User: What surface does this minibinder cover on its target, a DUF4252 domain-containing protein from Flavobacteriales?

Target: MKKILLLGVFLFTLNLSFSQTTKQNVERDFINYSKLISENKIDEALEYANPKLFEVFPKENMKNLMEAVFKMPNIEYKIFSPIIKEISEVKKLENIDYIKIKTISPIEMKFTDIDLNDKNSLQMMLNSFETKFGRENVIYNQETGFFKINANKEIIASSTDDKKNWKFITIDNPRMKTLLEKVVPSEILEQ

Starting binder: MDDIEDIIAELLDIFDSFFEFLFFLYDIAKDSNGNPNPPAFSKIGKRIKKILKKAAKDFKKQAKK

Modelled complex:
């Protein structure tokens, strides 16, 4: 009677607590990963990538590529903390835990060798960015010269240590499906 | 279609959304099919292409091992 109802409430709250801990761990790790990227701490950031990616493209090659990109002299950028829109329930497959997250990744970028006082050049850049990212996701600040872009992303988080620590791969590029299937099971990609 | 520079650019998309933006700039710079680009856009695209070209050479060297 009342004891059964109290036991049911207790068991229900325990399940919610475990679900919150798992989601908190995913969020913690993704925010830390994004922060390392924004601080140009490439070696540390690479430890948050799904390690199966490095079976396809070696870690040292990825590091060298990222360093070269971040050293480009004609782009100023600001990478902001992501906004986590959704965190799925856990799906376990072959002893690996998977979670899909949907995020908004805010980025600001300024091109220091482009004169955007030319309205034709500005309009062409805006049209291109709006076509790629959506009109609502692109803003140009004429006073600072920065484009603000809100990139919508779908990411698979994977854990091999029972939901304690999470590693990431972005999955929303359909041209990369064959490569992504080497890293993430098809059942997880297609959910 | 199977240009390794393009594949490497798309690998960056998988890693982080910041690189999706840079890959997009590379795509704009590549488009010579009658579409006009601002001249400075071509300079940024050419720099990205040089970076991807070096990465492709490094990847081919590793793949032969």
């Amino acid at each position: 009677m009342k004891k059964i109802l109290l036991l049911g409430v207790f068991l229900f709250t325990l399940n919610l607590s475990f679900s919150q801990t798992t989601k908190q761990n995913v969020e913690r790790d993704f925010i830390n990963y994004s922060k390392l990227i924004s601080e140009n701490k490439i070696d540390e950031a690479l430890e948050y990538a799904n390690p199966k990616l490095f079976e396809v493209f070696p870690k040292e090659n990825m590091k060298n590529l990222m360093e070269a990109v971040f050293k480009m002299p004609n782009i100023e950028y600001k990478i902001f903390s992501p906004i986590i829109k959704e965190i799925s329930e856990v799906k376990k497959l072959e002893n690996i835990d998977y979670i899909k997250i949907k995020t908004i990744s805010p980025i600001e970028m300024k091109f220091t060798d482009i004169d955007l006082n030319d309205k034709n050049s500005l309009q062409m850049m805006l049209n291109s960015f709006e076509t790629k990212f959506g009109r609502e996701n692109v803003i140009y600040n004429q006073e600072t010269g920065f484009f603000k872009i809100n990139a919508n992303k779908e990411i698979i988080a994977s854990s091999t240590d029972d939901k304690k620590n999470w590693k990431f791969i972005t999955i929303d590029n359909p041209r990369m499906k064959t490569l992504l299937e080497k890293v993430v099971p098809s059942e997880i990609l297609e959910q | 279609m199977d240009d390794i520079e393009d594949i490497i650019a798309e690998l960056l998309d998988i890693f982080d959304s910041f690189f999706e933006f840079l890959f997009f700039l590379y795509d704009i710079a590549k488009d010579s099919n009658g579409n006009p680009n601002p001249p400075a856009f071509s300079k940024i695209g050419k720099r990205i292409k040089k970076i991807l070209k070096k990465a492709a050479k490094d990847f081919k060297k590793q793949a032969k091992k």

Reply: Its three helices cover a broad, mostly hydrophobic face of helices, strands and loops. Target F57, M66, V69, F70, F111 and F129 supply nonpolar surface, while K132, K153 and R175 offer positive charge. Every structure and outcome here is computed, with none measured at the bench.

User: How does the binder mutant F19M/L22V/I44Q fare?

Reply: It ranks worse than the start, which remains the current lead. Originally, binder F19 lies against target M66, V69 and F70, L22 against V69, and I44 against F111 and I114. The mutant has no reliable pose, so its contacts are unknown.

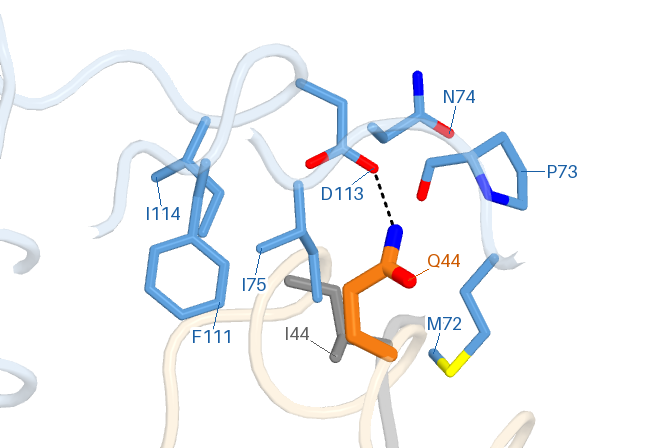
Binder swap I44Q near target F111 and I114, with the old side chain gray, the new one orange and target residues blue. In every panel, a dashed line is a polar contact in that particular model; the text goes by what most predictions agree on, which may be fewer bonds.

User: What about L22F/N37H?

Reply: Predicted affinity increases, making this the current lead. In helix 2, the larger F22 keeps target V69 and reaches M72, while loop residue 37 still only grazes the target. Extra hydrophobic coverage is a plausible cause, though neither swap is tested alone.

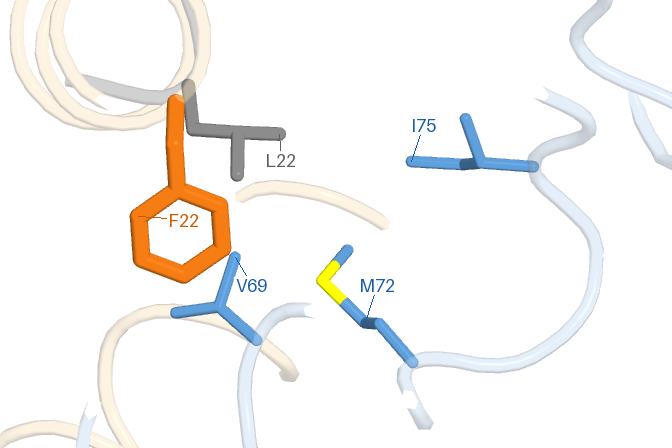
L22F beside target V69, M72 and I75.

User: And I14E/F18V/Q62E on that background?

Reply: It ranks worse. Binder E14 loses target L53, I169 and a backbone-to-backbone hydrogen bond with T170. V18 gives up target V69, F70 and M109, and position 62 remains peripheral. Lost nonpolar packing may be responsible.

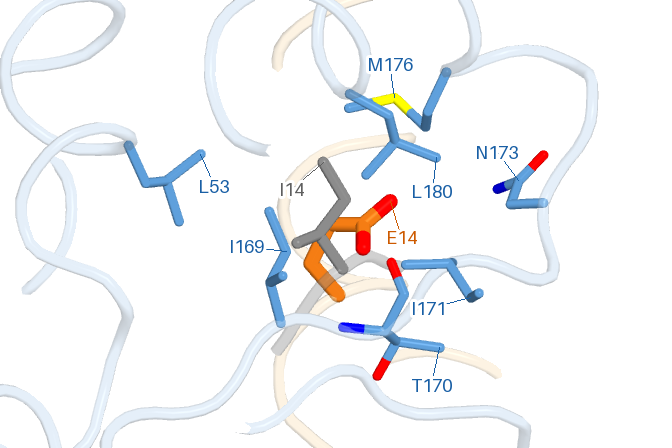
I14E near target L53, I169, T170 and M176.

User: What does F18Y do alone?

Reply: It is predicted to be harmful. The helix 2 ring keeps target F70 and I79 and gains I107, but leaves V69, Y77 and M109. This pocket seems to suit phenylalanine's shape and lack of polarity.

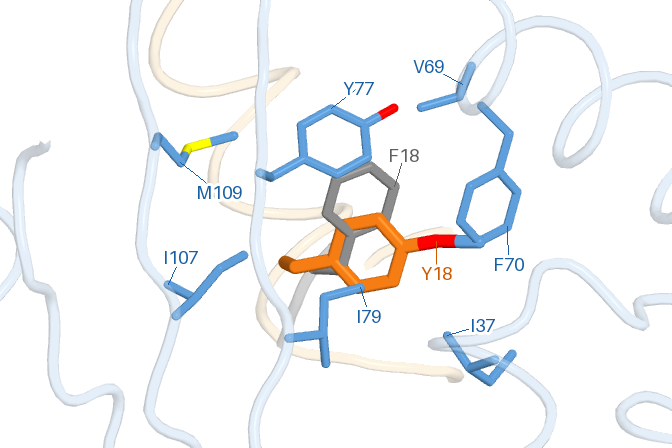
F18Y among target V69, F70, Y77 and I79.

User: And L52W, in helix 3?

Reply: Predicted affinity decreases. Leucine only brushes target L65, whereas tryptophan rests on L65 and V69. Binder F18 loses target V69, so the bulky ring may disturb its neighbours, but the contacts give no firm explanation.

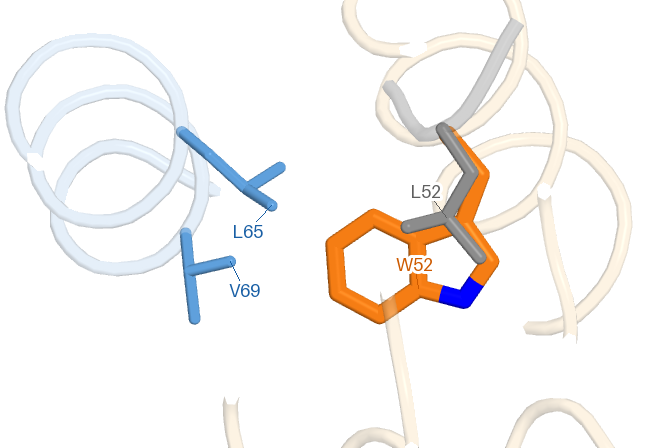
L52W beside target L65 and V69.

User: How about I48K?

Reply: It ranks far worse. The helix 3 isoleucine sits against target M72, and with lysine no dependable pose emerges. A long, charged side chain may fit poorly in this snug, nonpolar spot.

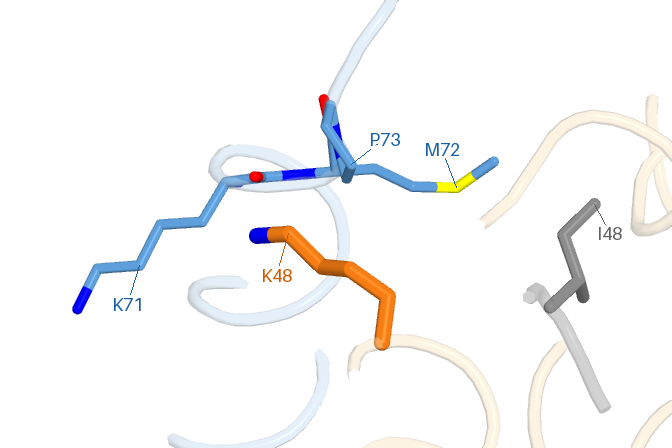
I48K near target M72, with the mutant overlaid on the earlier design's pose.

User: What happens with F21A?

Reply: This swap is predicted to be helpful and gives the current lead. In helix 2, phenylalanine contacts target M109, F111, F129, F133 and I149, while alanine keeps only M109 and F133. Helix 1 also shifts, with binder L11 gaining target M62 and L12 gaining M66. Perhaps the ring crowds the interface, and removing it lets the binder settle.

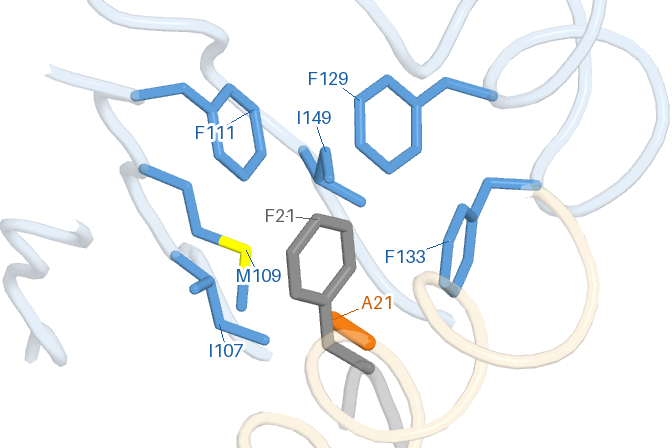
F21A facing target M109, F111, F129 and F133.

User: Next, I8T/I14E/I28L?

Reply: Predicted affinity decreases sharply. In helix 1, T8 scarcely reaches target L65, and E14 hydrogen-bonds to T170 but abandons L53 and M176. Binder position 28 stays on target S128. The two polar replacements are the likelier culprits.

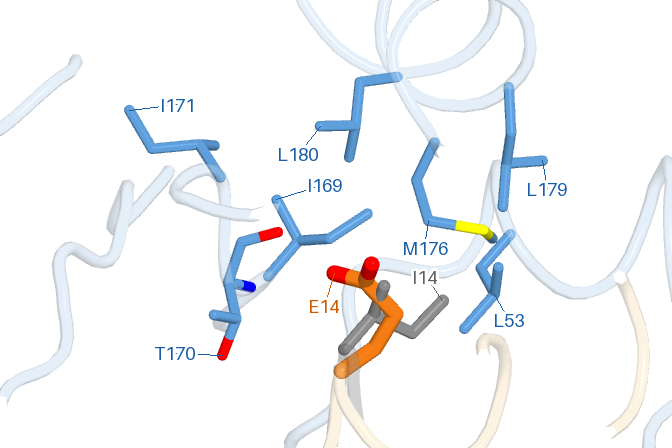
I14E near target L53, T170 and M176.

User: And I14E/F24A?

Reply: The pair ranks worse. Binder E14 again loses target L53 and M176. In helix 2, A24 keeps target F129 and hydrogen-bonds to S128 through backbone, but no longer covers K132. Either loss could matter.

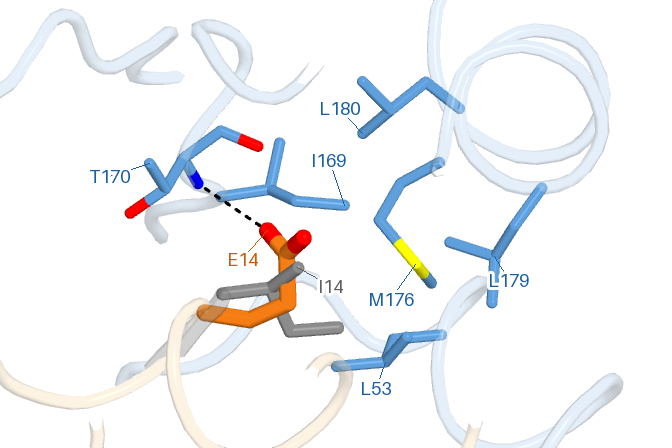
I14E with target L53, I169, T170 and M176.

User: What of L11M/I28M?

Reply: It is predicted to be very harmful. Binder M11 adds target L53 and L179 to F57 and M62, and M28 adds M125 to S128. Those gains do not explain the outcome, although flexible methionines can be costly to hold in place.

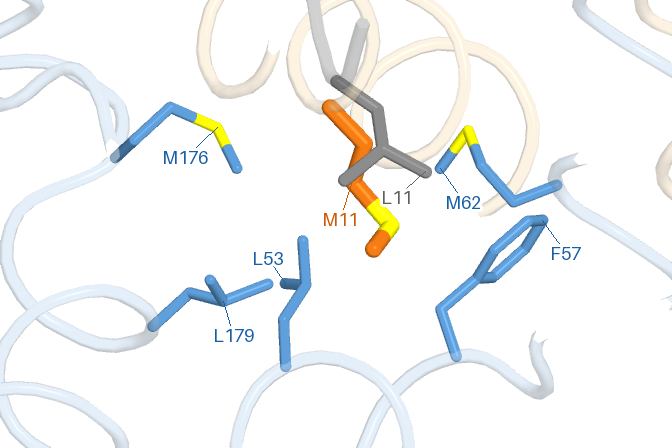
L11M among target L53, F57, M62 and L179.

User: And Q62S?

Reply: It is predicted to be harmless, ranking about level, and is not carried forward. Near the end of helix 3, glutamine leans on target P58 and N61, while serine hydrogen-bonds to N61. This edge seems to accept either polar residue.

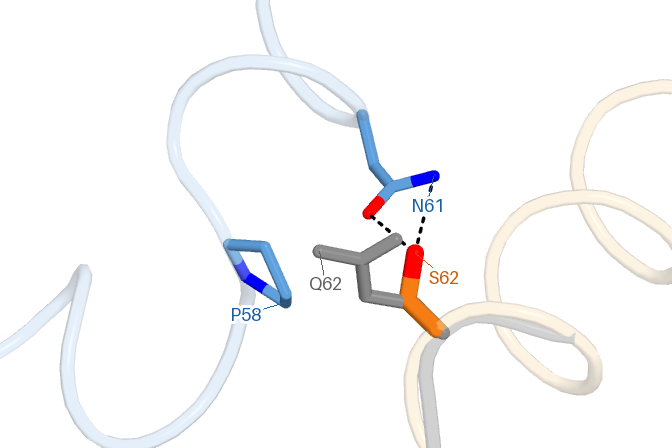
Q62S beside target P58 and N61.

User: How does F15S/D16L/F22M do?

Reply: It ranks far worse. Binder F15, in helix 1, fills a pocket of target L46, A49, L53, F54, M62 and M66, which serine largely vacates. L16 keeps target I37, and M22 keeps V69, M72 and I75, so the emptied pocket is the main suspect.

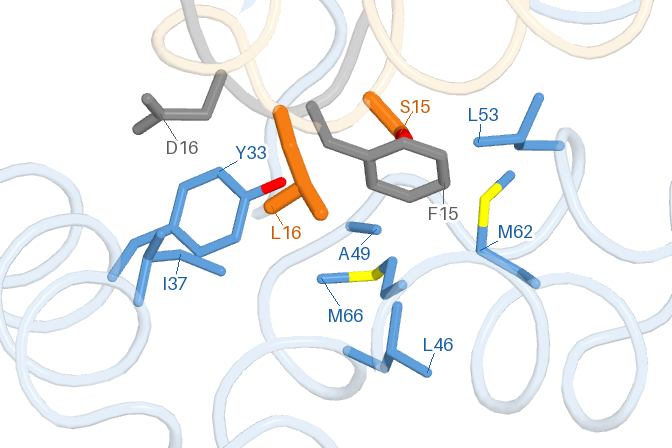
F15S and D16L near target Y33, I37, L46 and M66.

User: And E10D/F18K/R47P?

Reply: Predicted affinity decreases greatly. Binder D10 retains the salt bridge to target R175. K18 turns toward the backbone of target I37 and S38, leaving V69, I79, I107 and M109. P47 loses a salt bridge to target D113 and may kink helix 3. Blame cannot be divided.

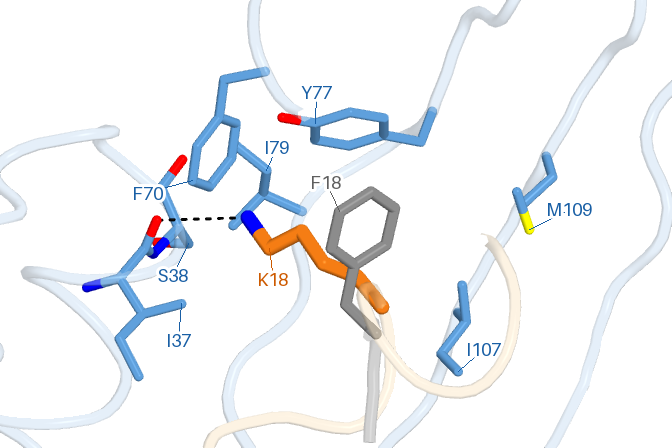
F18K near target I37, S38, F70 and Y77.

User: What about D16S/F41I/F59Y?

Reply: It ranks better and becomes the current lead. Loop residue S16 loosens its contact with target I37. In helix 3, I41 keeps target I114 and M125 but drops F111, and Y59 keeps F57 and P58 but drops N61. Elsewhere, binder I8 regains target F57. These contacts leave the gain unexplained, and no single swap earns the credit.

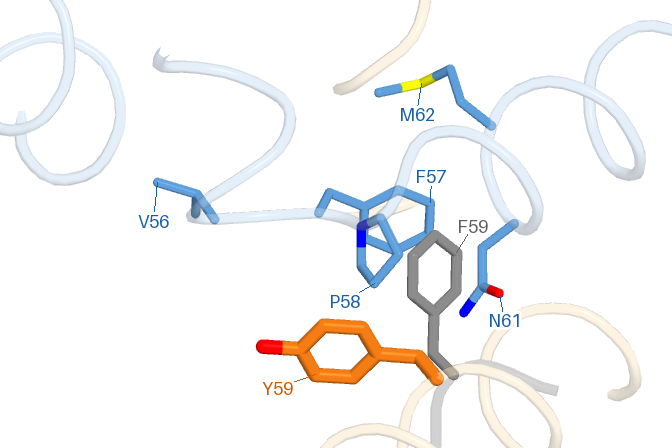
F59Y beside target F57, P58 and N61.

User: And I8T by itself?

Reply: It is predicted to be strongly harmful. Isoleucine spans target F57 and L65, whereas threonine reaches only L65. A smaller, polar side chain probably covers this greasy patch poorly.

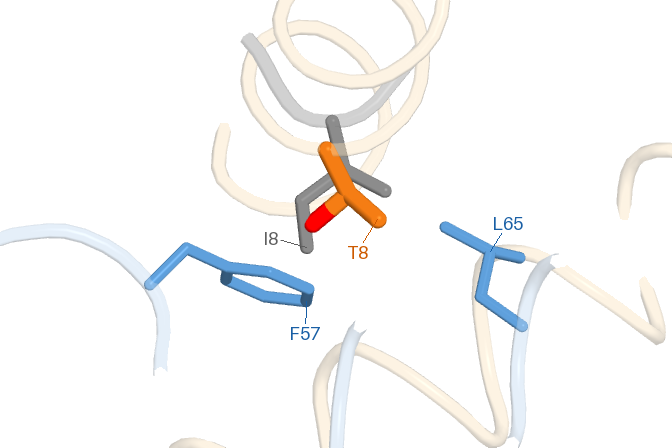
I8T beside target F57 and L65.

User: How about F18V/I28L?

Reply: Predicted affinity decreases. Binder V18 trades target V69 for I107, and L28 stays on S128. Every replacement at binder position 18 loses target V69, suggesting that phenylalanine's reach matters, though valine is never tested alone.

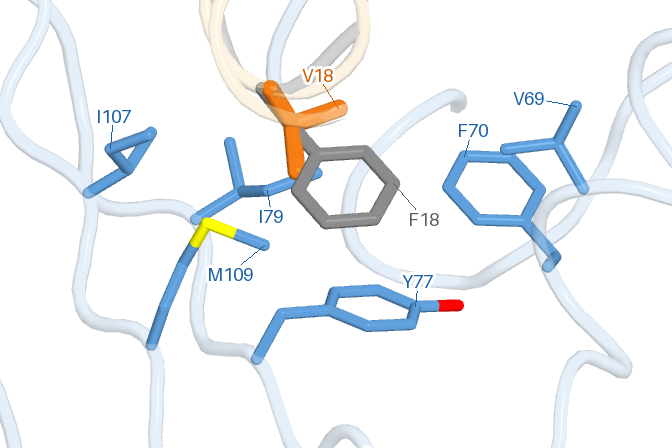
F18V among target V69, F70, Y77 and I107.

User: What does I48L do?

Reply: It ranks worse. Leucine meets target M72 more fully than isoleucine now does, yet binder I8, L11 and L12 lose target L65, M62 and M66, respectively. Given the lysine result too, isoleucine's shape may help position the helices.

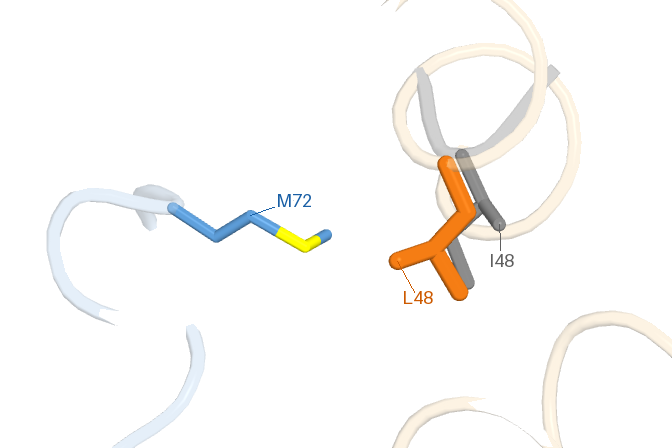
I48L beside target M72.

User: And F19A/F24Q/A40V?

Reply: This mutant ranks far worse. In helix 2, A19 leaves target M66 and F70 and only skims V69. Q24 keeps its target neighbours and adds hydrogen bonds to S128, while V40 keeps I114 but loses D113. Removing the ring at 19 is a likely, though unisolated, cause.

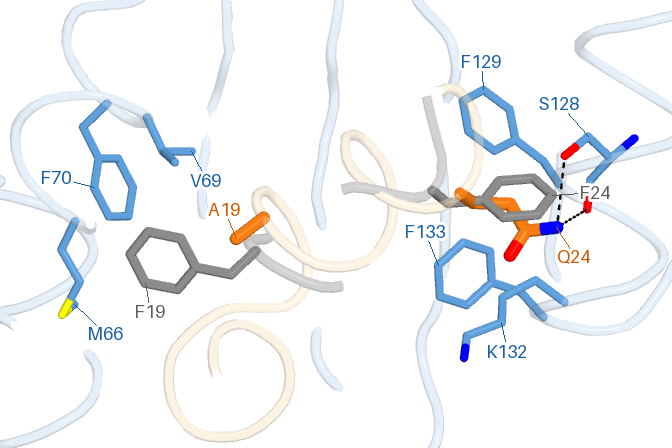
F24Q and F19A near target M66, V69, F70, S128 and F129.

User: Which design is best overall?

Reply: The one carrying D16S/F21A/L22F/N37H/F41I/F59Y, which ranks far better than the start and has a confidently predicted interface.

Final binder: MDDIEDIIAELLDIFSSFFEAFFFLYDIAKDSNGNPHPPAISKIGKRIKKILKKAAKDYKKQAKK

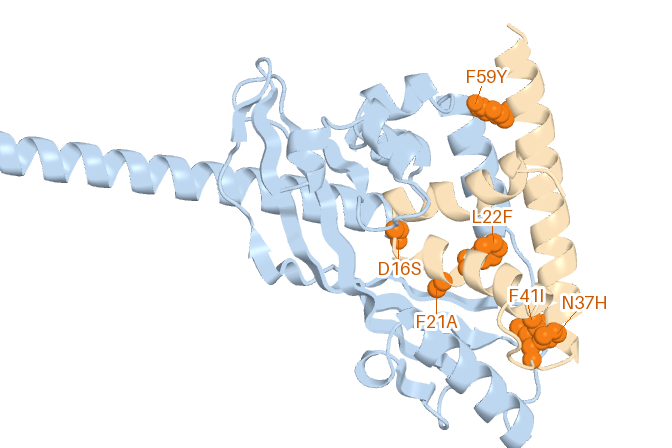
The final complex, with the target pale blue, the binder pale orange and side chains that differ from the start as orange spheres.

User: So what does this target want from a binder?

Reply: The predictions favor well-fitted hydrophobic packing. Single swaps support binder I8 against target F57 and L65, F18 against V69, F70, Y77 and I79, a small alanine at 21 facing F133, and isoleucine at 48 near M72.

Combined swaps suggest keeping binder L11 and I14 aliphatic, and phenylalanine at 15, 19, 22 and 24. Around that core, the model pairs binder E10, D13 and E20 with target R175, K153 and K132, and the backbone of binder I14 with target T170.

The predictions disfavor polar or charged replacements in the hydrophobic core and large aromatics at binder positions 21 and 52. They reward a side chain's fit more than the number of neighbours it touches.